The target is the putative GTP-binding protein YjiA from Cyanophyceae.

Target sequence: MSSLIIPLSDSLPCLPKSGMPVTIITGFLGSGKTTLLNHILDNKEGLKVAVLVNEFGDINIDSQLLVSIDEDMVELSNGCICCTINDSLIETVYKVLEKEIPVDYLIIETTGLADPLPIILTFLATELKYLTRLDSIITLVDSETFTADHFDSNIALSQIRYGDVVILNKIDRVSPKKLDDLEKFIRREKEGIRLLKSSYGQVPLGLLLDLGLTKEELYKVQLRDF

Starting minibinder: GEKERLFERFAARLLRRAESGVSYDRQFIIFFQFFHNFARDNGFFDLSDFTLDDFLNLSDDAGDFTFEQLFERFRRLLA

Structure prediction before any mutation:
Amino acid sequence: MSSLIIPLSDSLPCLPKSGMPVTIITGFLGSGKTTLLNHILDNKEGLKVAVLVNEFGDINIDSQLLVSIDEDMVELSNGCICCTINDSLIETVYKVLEKEIPVDYLIIETTGLADPLPIILTFLATELKYLTRLDSIITLVDSETFTADHFDSNIALSQIRYGDVVILNKIDRVSPKKLDDLEKFIRREKEGIRLLKSSYGQVPLGLLLDLGLTKEELYKVQLRDF
Amino acid sequence: GEKERLFERFAARLLRRAESGVSYDRQFIIFFQFFHNFARDNGFFDLSDFTLDDFLNLSDDAGDFTFEQLFERFRRLLA
Repeated sequence: MSSLIIPLSDSLPCLPKSGMPVTIITGFLGSGKTTLLNHILDNKEGLKVAVLVNEFGDINIDSQLLVSIDEDMVELSNGCICCTINDSLIETVYKVLEKEIPVDYLIIETTGLADPLPIILTFLATELKYLTRLDSIITLVDSETFTADHFDSNIALSQIRYGDVVILNKIDRVSPKKLDDLEKFIRREKEGIRLLKSSYGQVPLGLLLDLGLTKEELYKVQLRDF
Repeated sequence: GEKERLFERFAARLLRRAESGVSYDRQFIIFFQFFHNFARDNGFFDLSDFTLDDFLNLSDDAGDFTFEQLFERFRRLLA
């Protein structure tokens, strides 16, 4: 319980303490989001995860693992689900909240061409702020292809700047020198950023989930305008 | 202002989603999750005559309450 609220009595229903935890995964085209999402959905830790994607082609689900299929929702034998965002993000989150067997965690994939800020504000500035807890924004960067000149895009830079964690992906494909140069560039864009290195989904879930990094205070200006 | 606006958005959406066949028990849990966090983030200091226990005991009459009745009770608390 937050220290701002009088501790609730033992008579309360068994409520989640801070709402359904949410992590936003972003990254420019080719950054490896699909591989990371499939790693999460493999779910060797027994955690029930819901993954929201823009279309099912963003993940690779073996049809033999499917338990049920709705128009916009696929349930897997390990209890994880994958949903597409058809009409609105808020409505899709409600579909997840409404599952009879609750999920433990919500992951939201952004398109590689999207500024993550509108999705961040959806969780911080709508009624979802009282149903969910935006935990962290994870930004994947393709170490092999990323350069400031190559990704001369406000979107790619925005994805890094709003990231609470940046994962330098595909590090097996670059020299230590190039990797060091990339790290220096990213730290110049966001001082103090948490930086992780990975080759294709070799990131333990404990480094990805339940980090507690997103602070509403950091979005004060954007929230006034929303 | 802002807290009333978010409450009304939630109330409208929960009522609309009730039409889609979501179980009453599931919607009741979502309702209480919202108000638990809402109360935490906005404090209890402005709700002097209504205890949290009074609110939570509404579940003892679950067969008699509609969500419209619950939302109206909370509107009065927010006023």

All structures and outcomes here are computed predictions, untested by experiment.

## Design 1

Can lysine stand in for arginine in the binder's first helix, as R17K?

Prediction: This is a poorer predicted binder than the start, which remains the reference. Arg17 forms salt bridges with target Glu91 and Glu98 and rests against Tyr94, while lysine reaches only Glu98. The charge is the same, so arginine's reach and broad tip probably matter.

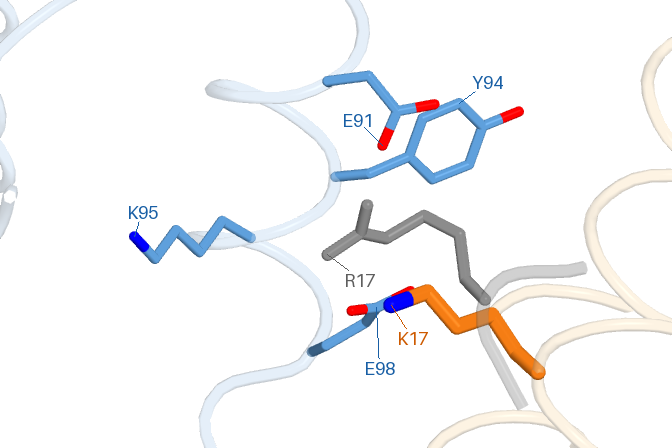
R17K beside target Glu91, Tyr94 and Glu98, with the old side chain gray, the new one orange and target residues blue. Only one of the repeated predictions is pictured each time, with dashes for its possible hydrogen bonds; only those that persist from model to model count as bonds in the text.

## Design 2

What do R26V, F34G and R40E do in the second helix?

Prediction: Predicted binding is greatly reduced, and the binder cannot be placed reliably. In the reference, Arg26 hydrogen-bonds to the target backbone at Leu97 and Lys99, and Arg40 does so at Lys17. Binder Phe34 lies against target Glu127, Tyr130 and Leu131. Any of the swaps could be responsible.

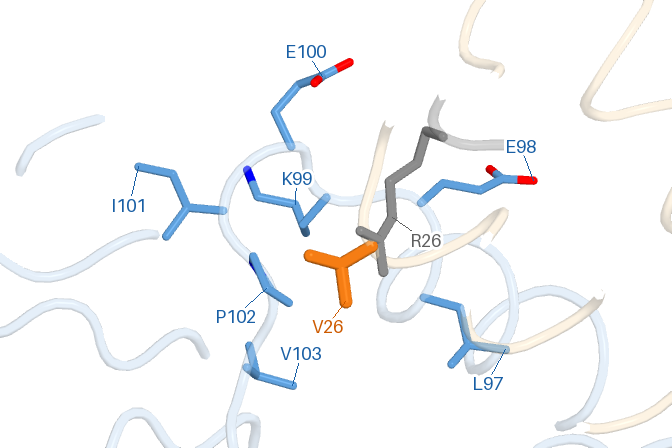
R26V near target Leu97, Glu98, Lys99 and Glu100.

## Design 3

How about S23V in the loop before the second helix, with Q33F and N42T in that helix?

Prediction: The result is a poorer predicted binder. Val23 cannot keep serine's hydrogen bond to target Glu100. Phe33 trades a bond to the backbone of target Pro16 and contact with Leu131 for contact with Leu15. Thr42 loses a faint contact with target Tyr130. The missing hydrogen bonds may contribute.

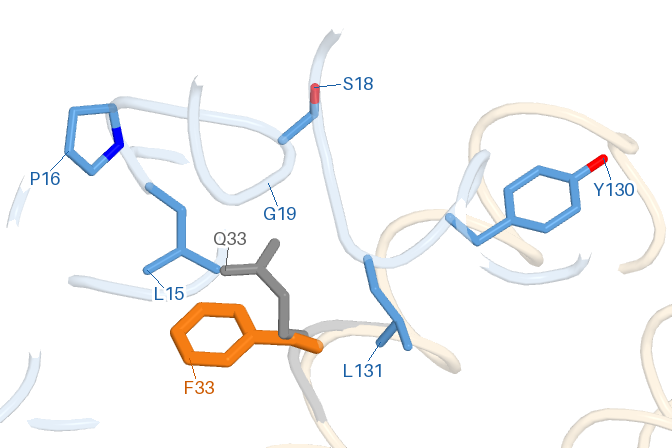
Q33F near target Leu15, Pro16 and Leu131.

## Design 4

What happens with F34P alone, midway along the second helix?

Prediction: Predicted binding is sharply reduced, with no dependable bound arrangement. Proline removes the aromatic ring that meets target Glu127, Tyr130 and Leu131. It also tends to disrupt helices, so both packing and fold may suffer.

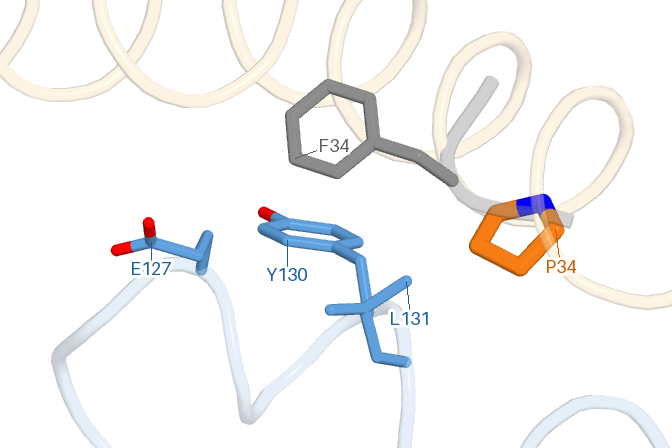
F34P beside target Glu127, Tyr130 and Leu131.

## Design 5

What if F10N in the first helix joins S23A in the loop and R26A in the second helix?

Prediction: This is a far poorer predicted binder, and its position on the target is uncertain. The swaps remove Phe10's ring from target Glu127 and Leu131, Ser23's hydroxyl from target Glu100, and Arg26's hold on the target backbone. Their separate costs are unknown.

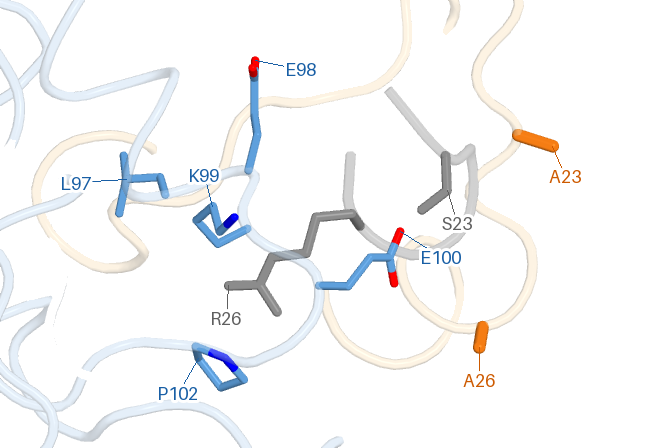
R26A and S23A near target Leu97, Lys99 and Glu100.

## Design 6

What comes of adding a hydroxyl with F44Y, in the loop after the second helix?

Prediction: Predicted binding is improved, and this design becomes the reference. Neither ring makes lasting contact with the target. Elsewhere, binder Phe10 gains contact with target Tyr94, while binder Gln33 and Asn42 gain hydrogen bonds to the target's Lys17 backbone and Tyr130, respectively. The effect seems indirect, and the contacts do not show how it arises.

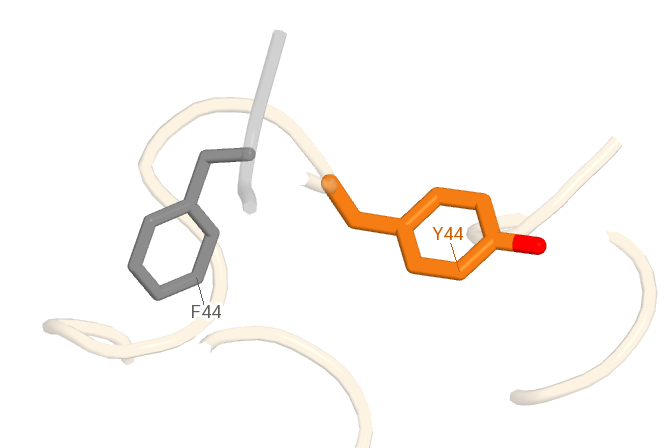
F44Y, with no target residue near enough to draw.

## Design 7

How does the second helix take Q33R, F34L and F38M?

Prediction: Predicted binding is reduced against the new reference. Arg33 still touches target Leu131 but loses glutamine's bonds to the target backbone. Leu34 keeps target Tyr130 and Leu131 but misses Glu127, and Met38 stays on Tyr130. Binder Leu6 and Asn42 both lose Tyr130, so the nonaromatic replacements may fit this patch less well.

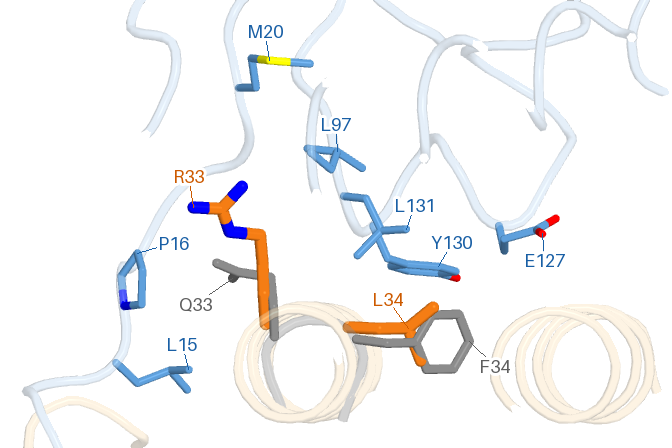
Q33R and F34L near target Pro16, Glu127, Tyr130 and Leu131.

## Design 8

Does removing a ring early in the second helix, with Y24A, matter?

Prediction: Predicted binding is essentially unchanged, and the swap is not kept. Alanine gives up tyrosine's contact with target Leu4, and binder Gln33 loses its bond to the target's Lys17 backbone. Both interactions appear dispensable.

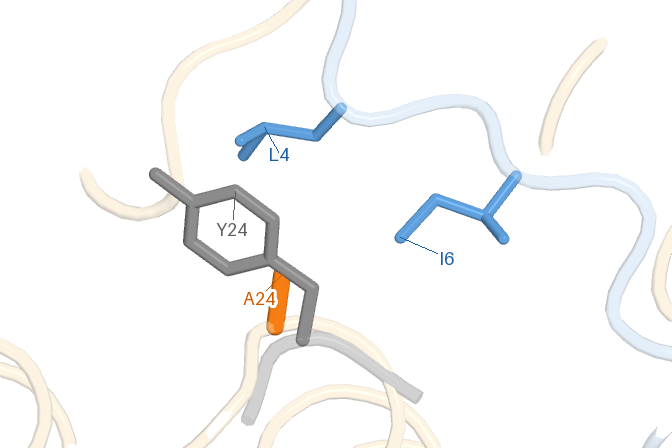
Y24A near target Leu4 and Ile6.

## Design 9

What does N42R do at the end of the second helix?

Prediction: Predicted binding holds about level, so the reference stands. Arginine loses asparagine's hydrogen bond to target Tyr130. The binder shifts, however, and its Asp41 bonds to that tyrosine, which may compensate.

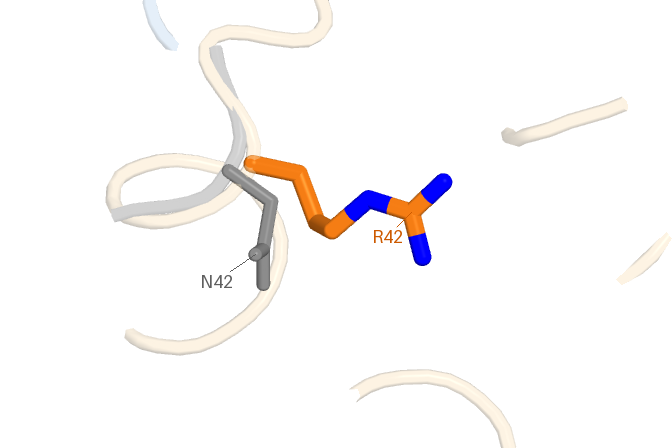
N42R, with no target residue within drawing range.

## Design 10

What follows from L6F and R13Q in the first helix, with F34H in the second?

Prediction: Together they make a much poorer predicted binder, with no trustworthy placement. Glutamine lacks the charge that pairs Arg13 with target Asp87, Glu91 and Glu127. Histidine is more polar than Phe34, and phenylalanine adds bulk where Leu6 meets target Thr126 and Tyr130. Each could contribute.

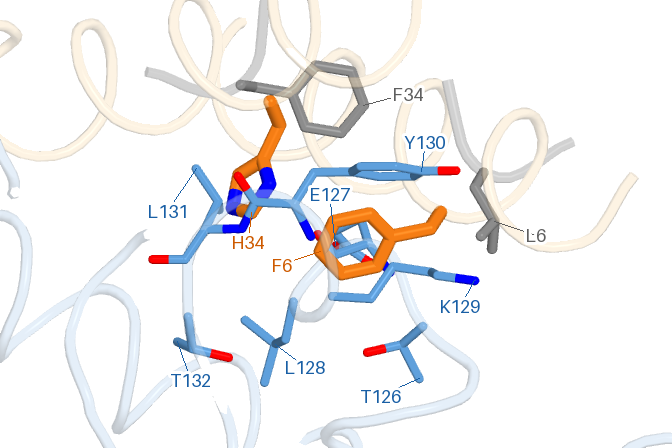
F34H and L6F near target Thr126, Glu127, Tyr130 and Leu131.

## Design 11

How does R17K fare alongside V22A in the first loop and L56S in the third helix?

Prediction: Predicted binding is reduced. Lys17 keeps only the salt bridge to target Glu98, Ala22 loses valine's contact there, and position 56 still just grazes target Leu8. The binder shifts, its Arg13 trading target Glu127 and Ile90 for Glu98 and its Arg16 releasing target Glu91. This fits the result for R17K alone.

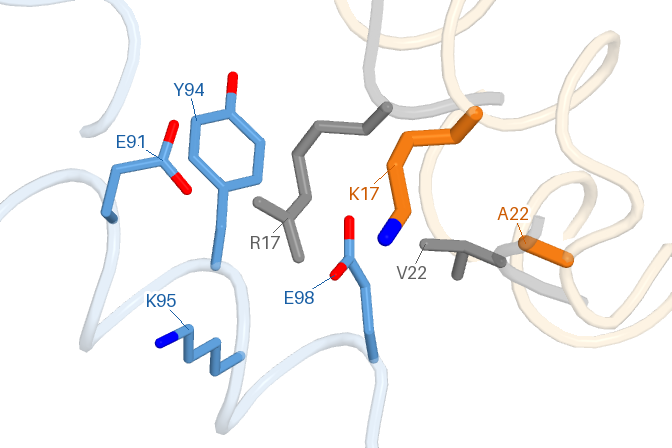
R17K and V22A near target Glu91, Tyr94 and Glu98.

## Design 12

Would an aromatic side chain suit position 17, as R17Y?

Prediction: Tyrosine gives a poorer predicted binder. It touches and hydrogen-bonds to target Glu98, but arginine's salt bridges and its contact with target Tyr94 disappear. The binder moves, and its Arg13 again turns from target Glu127 to Glu98. A neutral hydrogen bond apparently cannot replace a charge spanning neighboring glutamates.

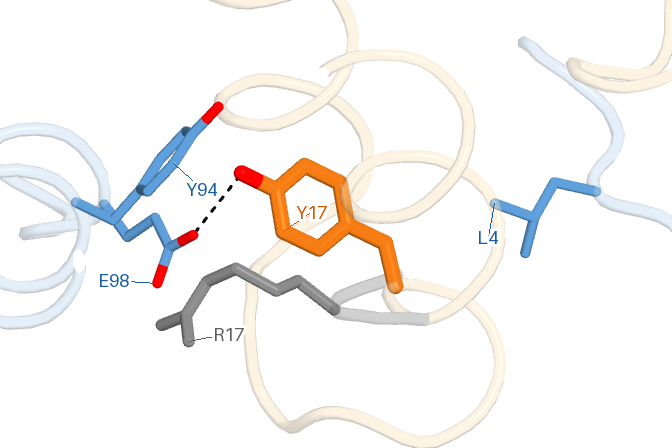
R17Y near target Leu4, Tyr94 and Glu98.

## Design 13

And if R17E reverses the charge?

Prediction: Predicted binding is greatly reduced. Where arginine bridges target Glu91 and Glu98, glutamate puts a negative charge beside Glu98, and the binder shifts. Repulsion plausibly explains why this costs more than lysine or tyrosine.

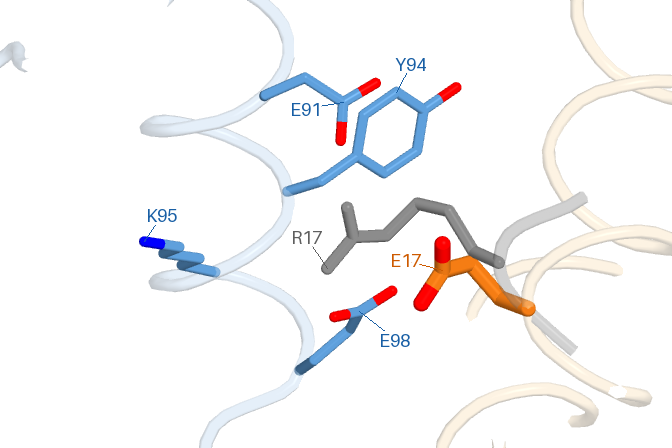
R17E beside target Glu91, Tyr94 and Glu98.

## Design 14

What do smaller side chains bring, with R9A in the first helix and I29V and Q33T in the second?

Prediction: This is a better predicted binder and becomes the reference. Ala9 gives up a salt bridge to target Glu127, and Val29 only brushes target Pro13, where isoleucine sits snugly. Thr33 keeps target Leu131 but drops the backbone bonds to Pro16 and Lys17. The binder resettles, bringing its Arg26 against target Pro102. With mostly losses, the contacts do not readily explain the gain, and no single swap can be credited.

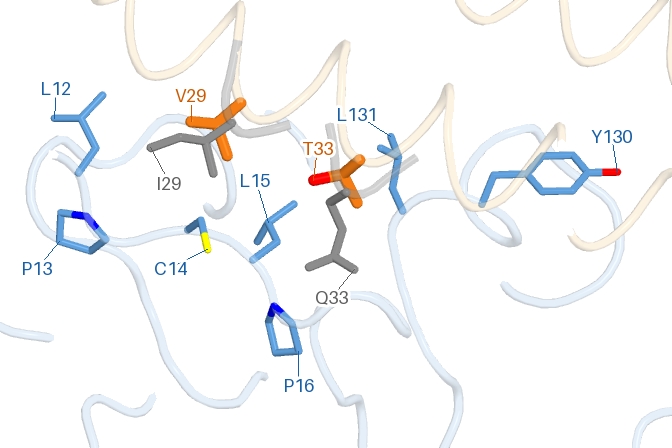
Q33T and I29V near target Pro13, Leu15, Pro16 and Leu131.

## Design 15

How does a branched hydrophobic side chain do at position 34, as F34I?

Prediction: Predicted binding is steeply reduced. Isoleucine still meets target Tyr130 and Leu131 but misses Glu127, and binder Phe10 loses target Tyr94 and Leu131. Hydrophobicity alone seems insufficient: the flat ring probably supports the packing around it too.

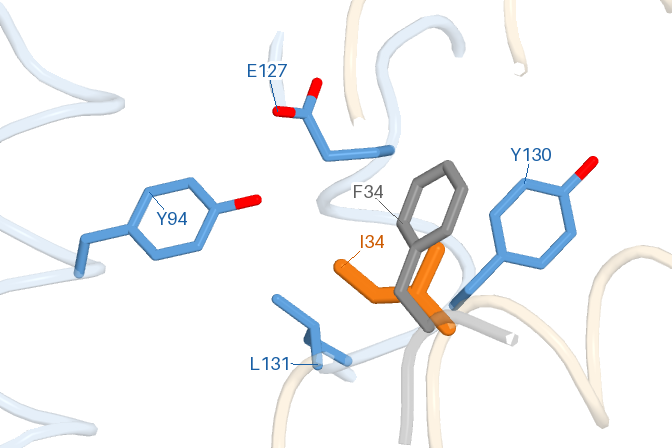
F34I among target Tyr94, Glu127, Tyr130 and Leu131.

## Design 16

What about F10W and R17V in the first helix, with D41L in the second?

Prediction: The combination is a far poorer predicted binder. Trp10 merely skims target Tyr94, Glu127 and Leu131, where phenylalanine fits closely. Val17 touches target Glu98 but forms no salt bridges, while Leu41 retains contact with target Tyr130. Positions 10 and 17 are the likelier causes, though neither is isolated.

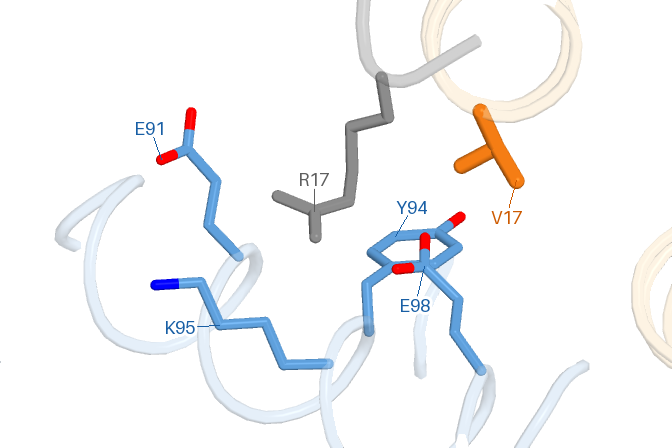
R17V beside target Glu91, Tyr94 and Glu98.

## Design 17

Where do R13F in the first helix and V29S and T33N in the second lead?

Prediction: Predicted binding is much reduced, and no reliable complex emerges. Phenylalanine cannot reproduce Arg13's salt bridges to target Asp87, Glu91 and Glu127. The other swaps add polarity near target Leu15 and Leu131. The lost charge is a plausible cause, but Arg13 has not been swapped alone.

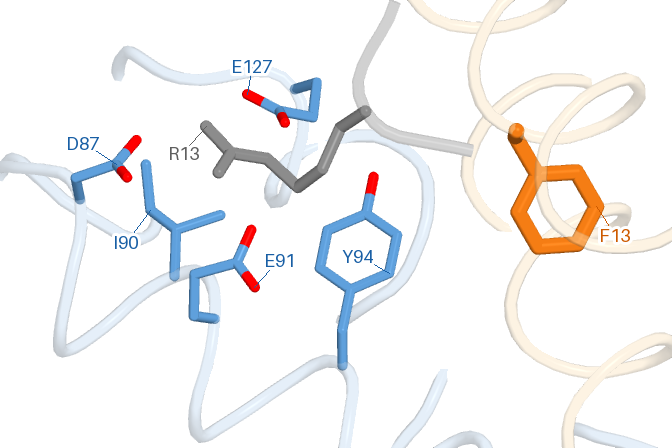
R13F among target Asp87, Ile90, Glu91, Tyr94 and Glu127.

## Design 18

What do the loop swaps V22A and A62K do, with L52R in the third helix?

Prediction: Predicted binding stays about the same, and the reference is retained. Ala22 has less contact with target Glu98, Arg52 gains contact with target Leu12, and position 62 still has no lasting partner. These sites may be peripheral, or their effects may cancel.

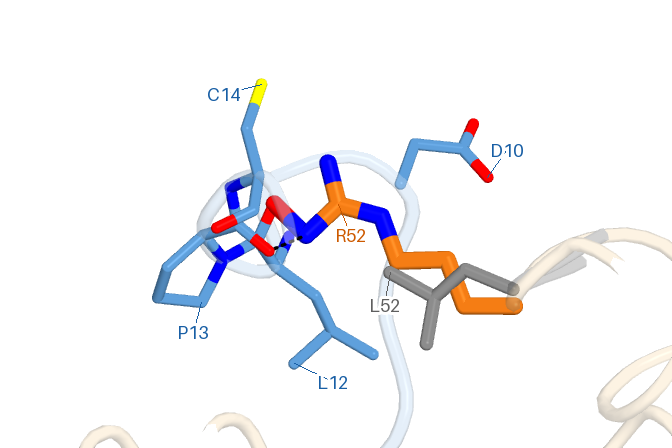
L52R near target Asp10, Leu12 and Pro13.

## What the predictions favor

The best predicted binder is design 14, which improves on the start and carries R9A, I29V, Q33T and F44Y.

Final sequence: GEKERLFEAFAARLLRRAESGVSYDRQFVIFFTFFHNFARDNGYFDLSDFTLDDFLNLSDDAGDFTFEQLFERFRRLLA

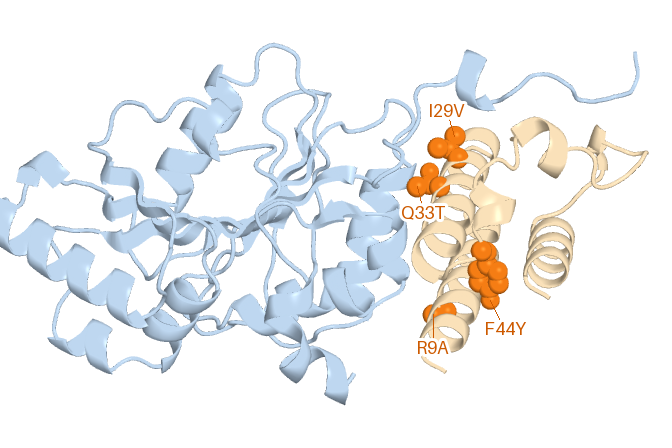
The final complex, with the target pale blue, the binder pale orange and side chains that differ from the start as orange spheres.

The predictions favor arginines on the first helix, facing the target's acidic Asp87, Glu91, Glu98 and Glu127. The evidence is firmest for binder Arg17, where lysine, tyrosine and especially glutamate reduce predicted binding. Support for Arg13, and for Arg26 against the target backbone, comes from contacts and combined swaps.

They also favor close hydrophobic packing around target Tyr130 and Leu131. Binder Phe34 appears central, with Leu6, Phe10, Ile30 and Phe38 around it. Smaller side chains at 9, 29 and 33 are favored as a set, as is tyrosine at 44, while positions 24 and 42 tolerate the single swaps tried. The changes to avoid are removing the positive charges at the acidic patch and replacing Phe34, even with another hydrophobic residue.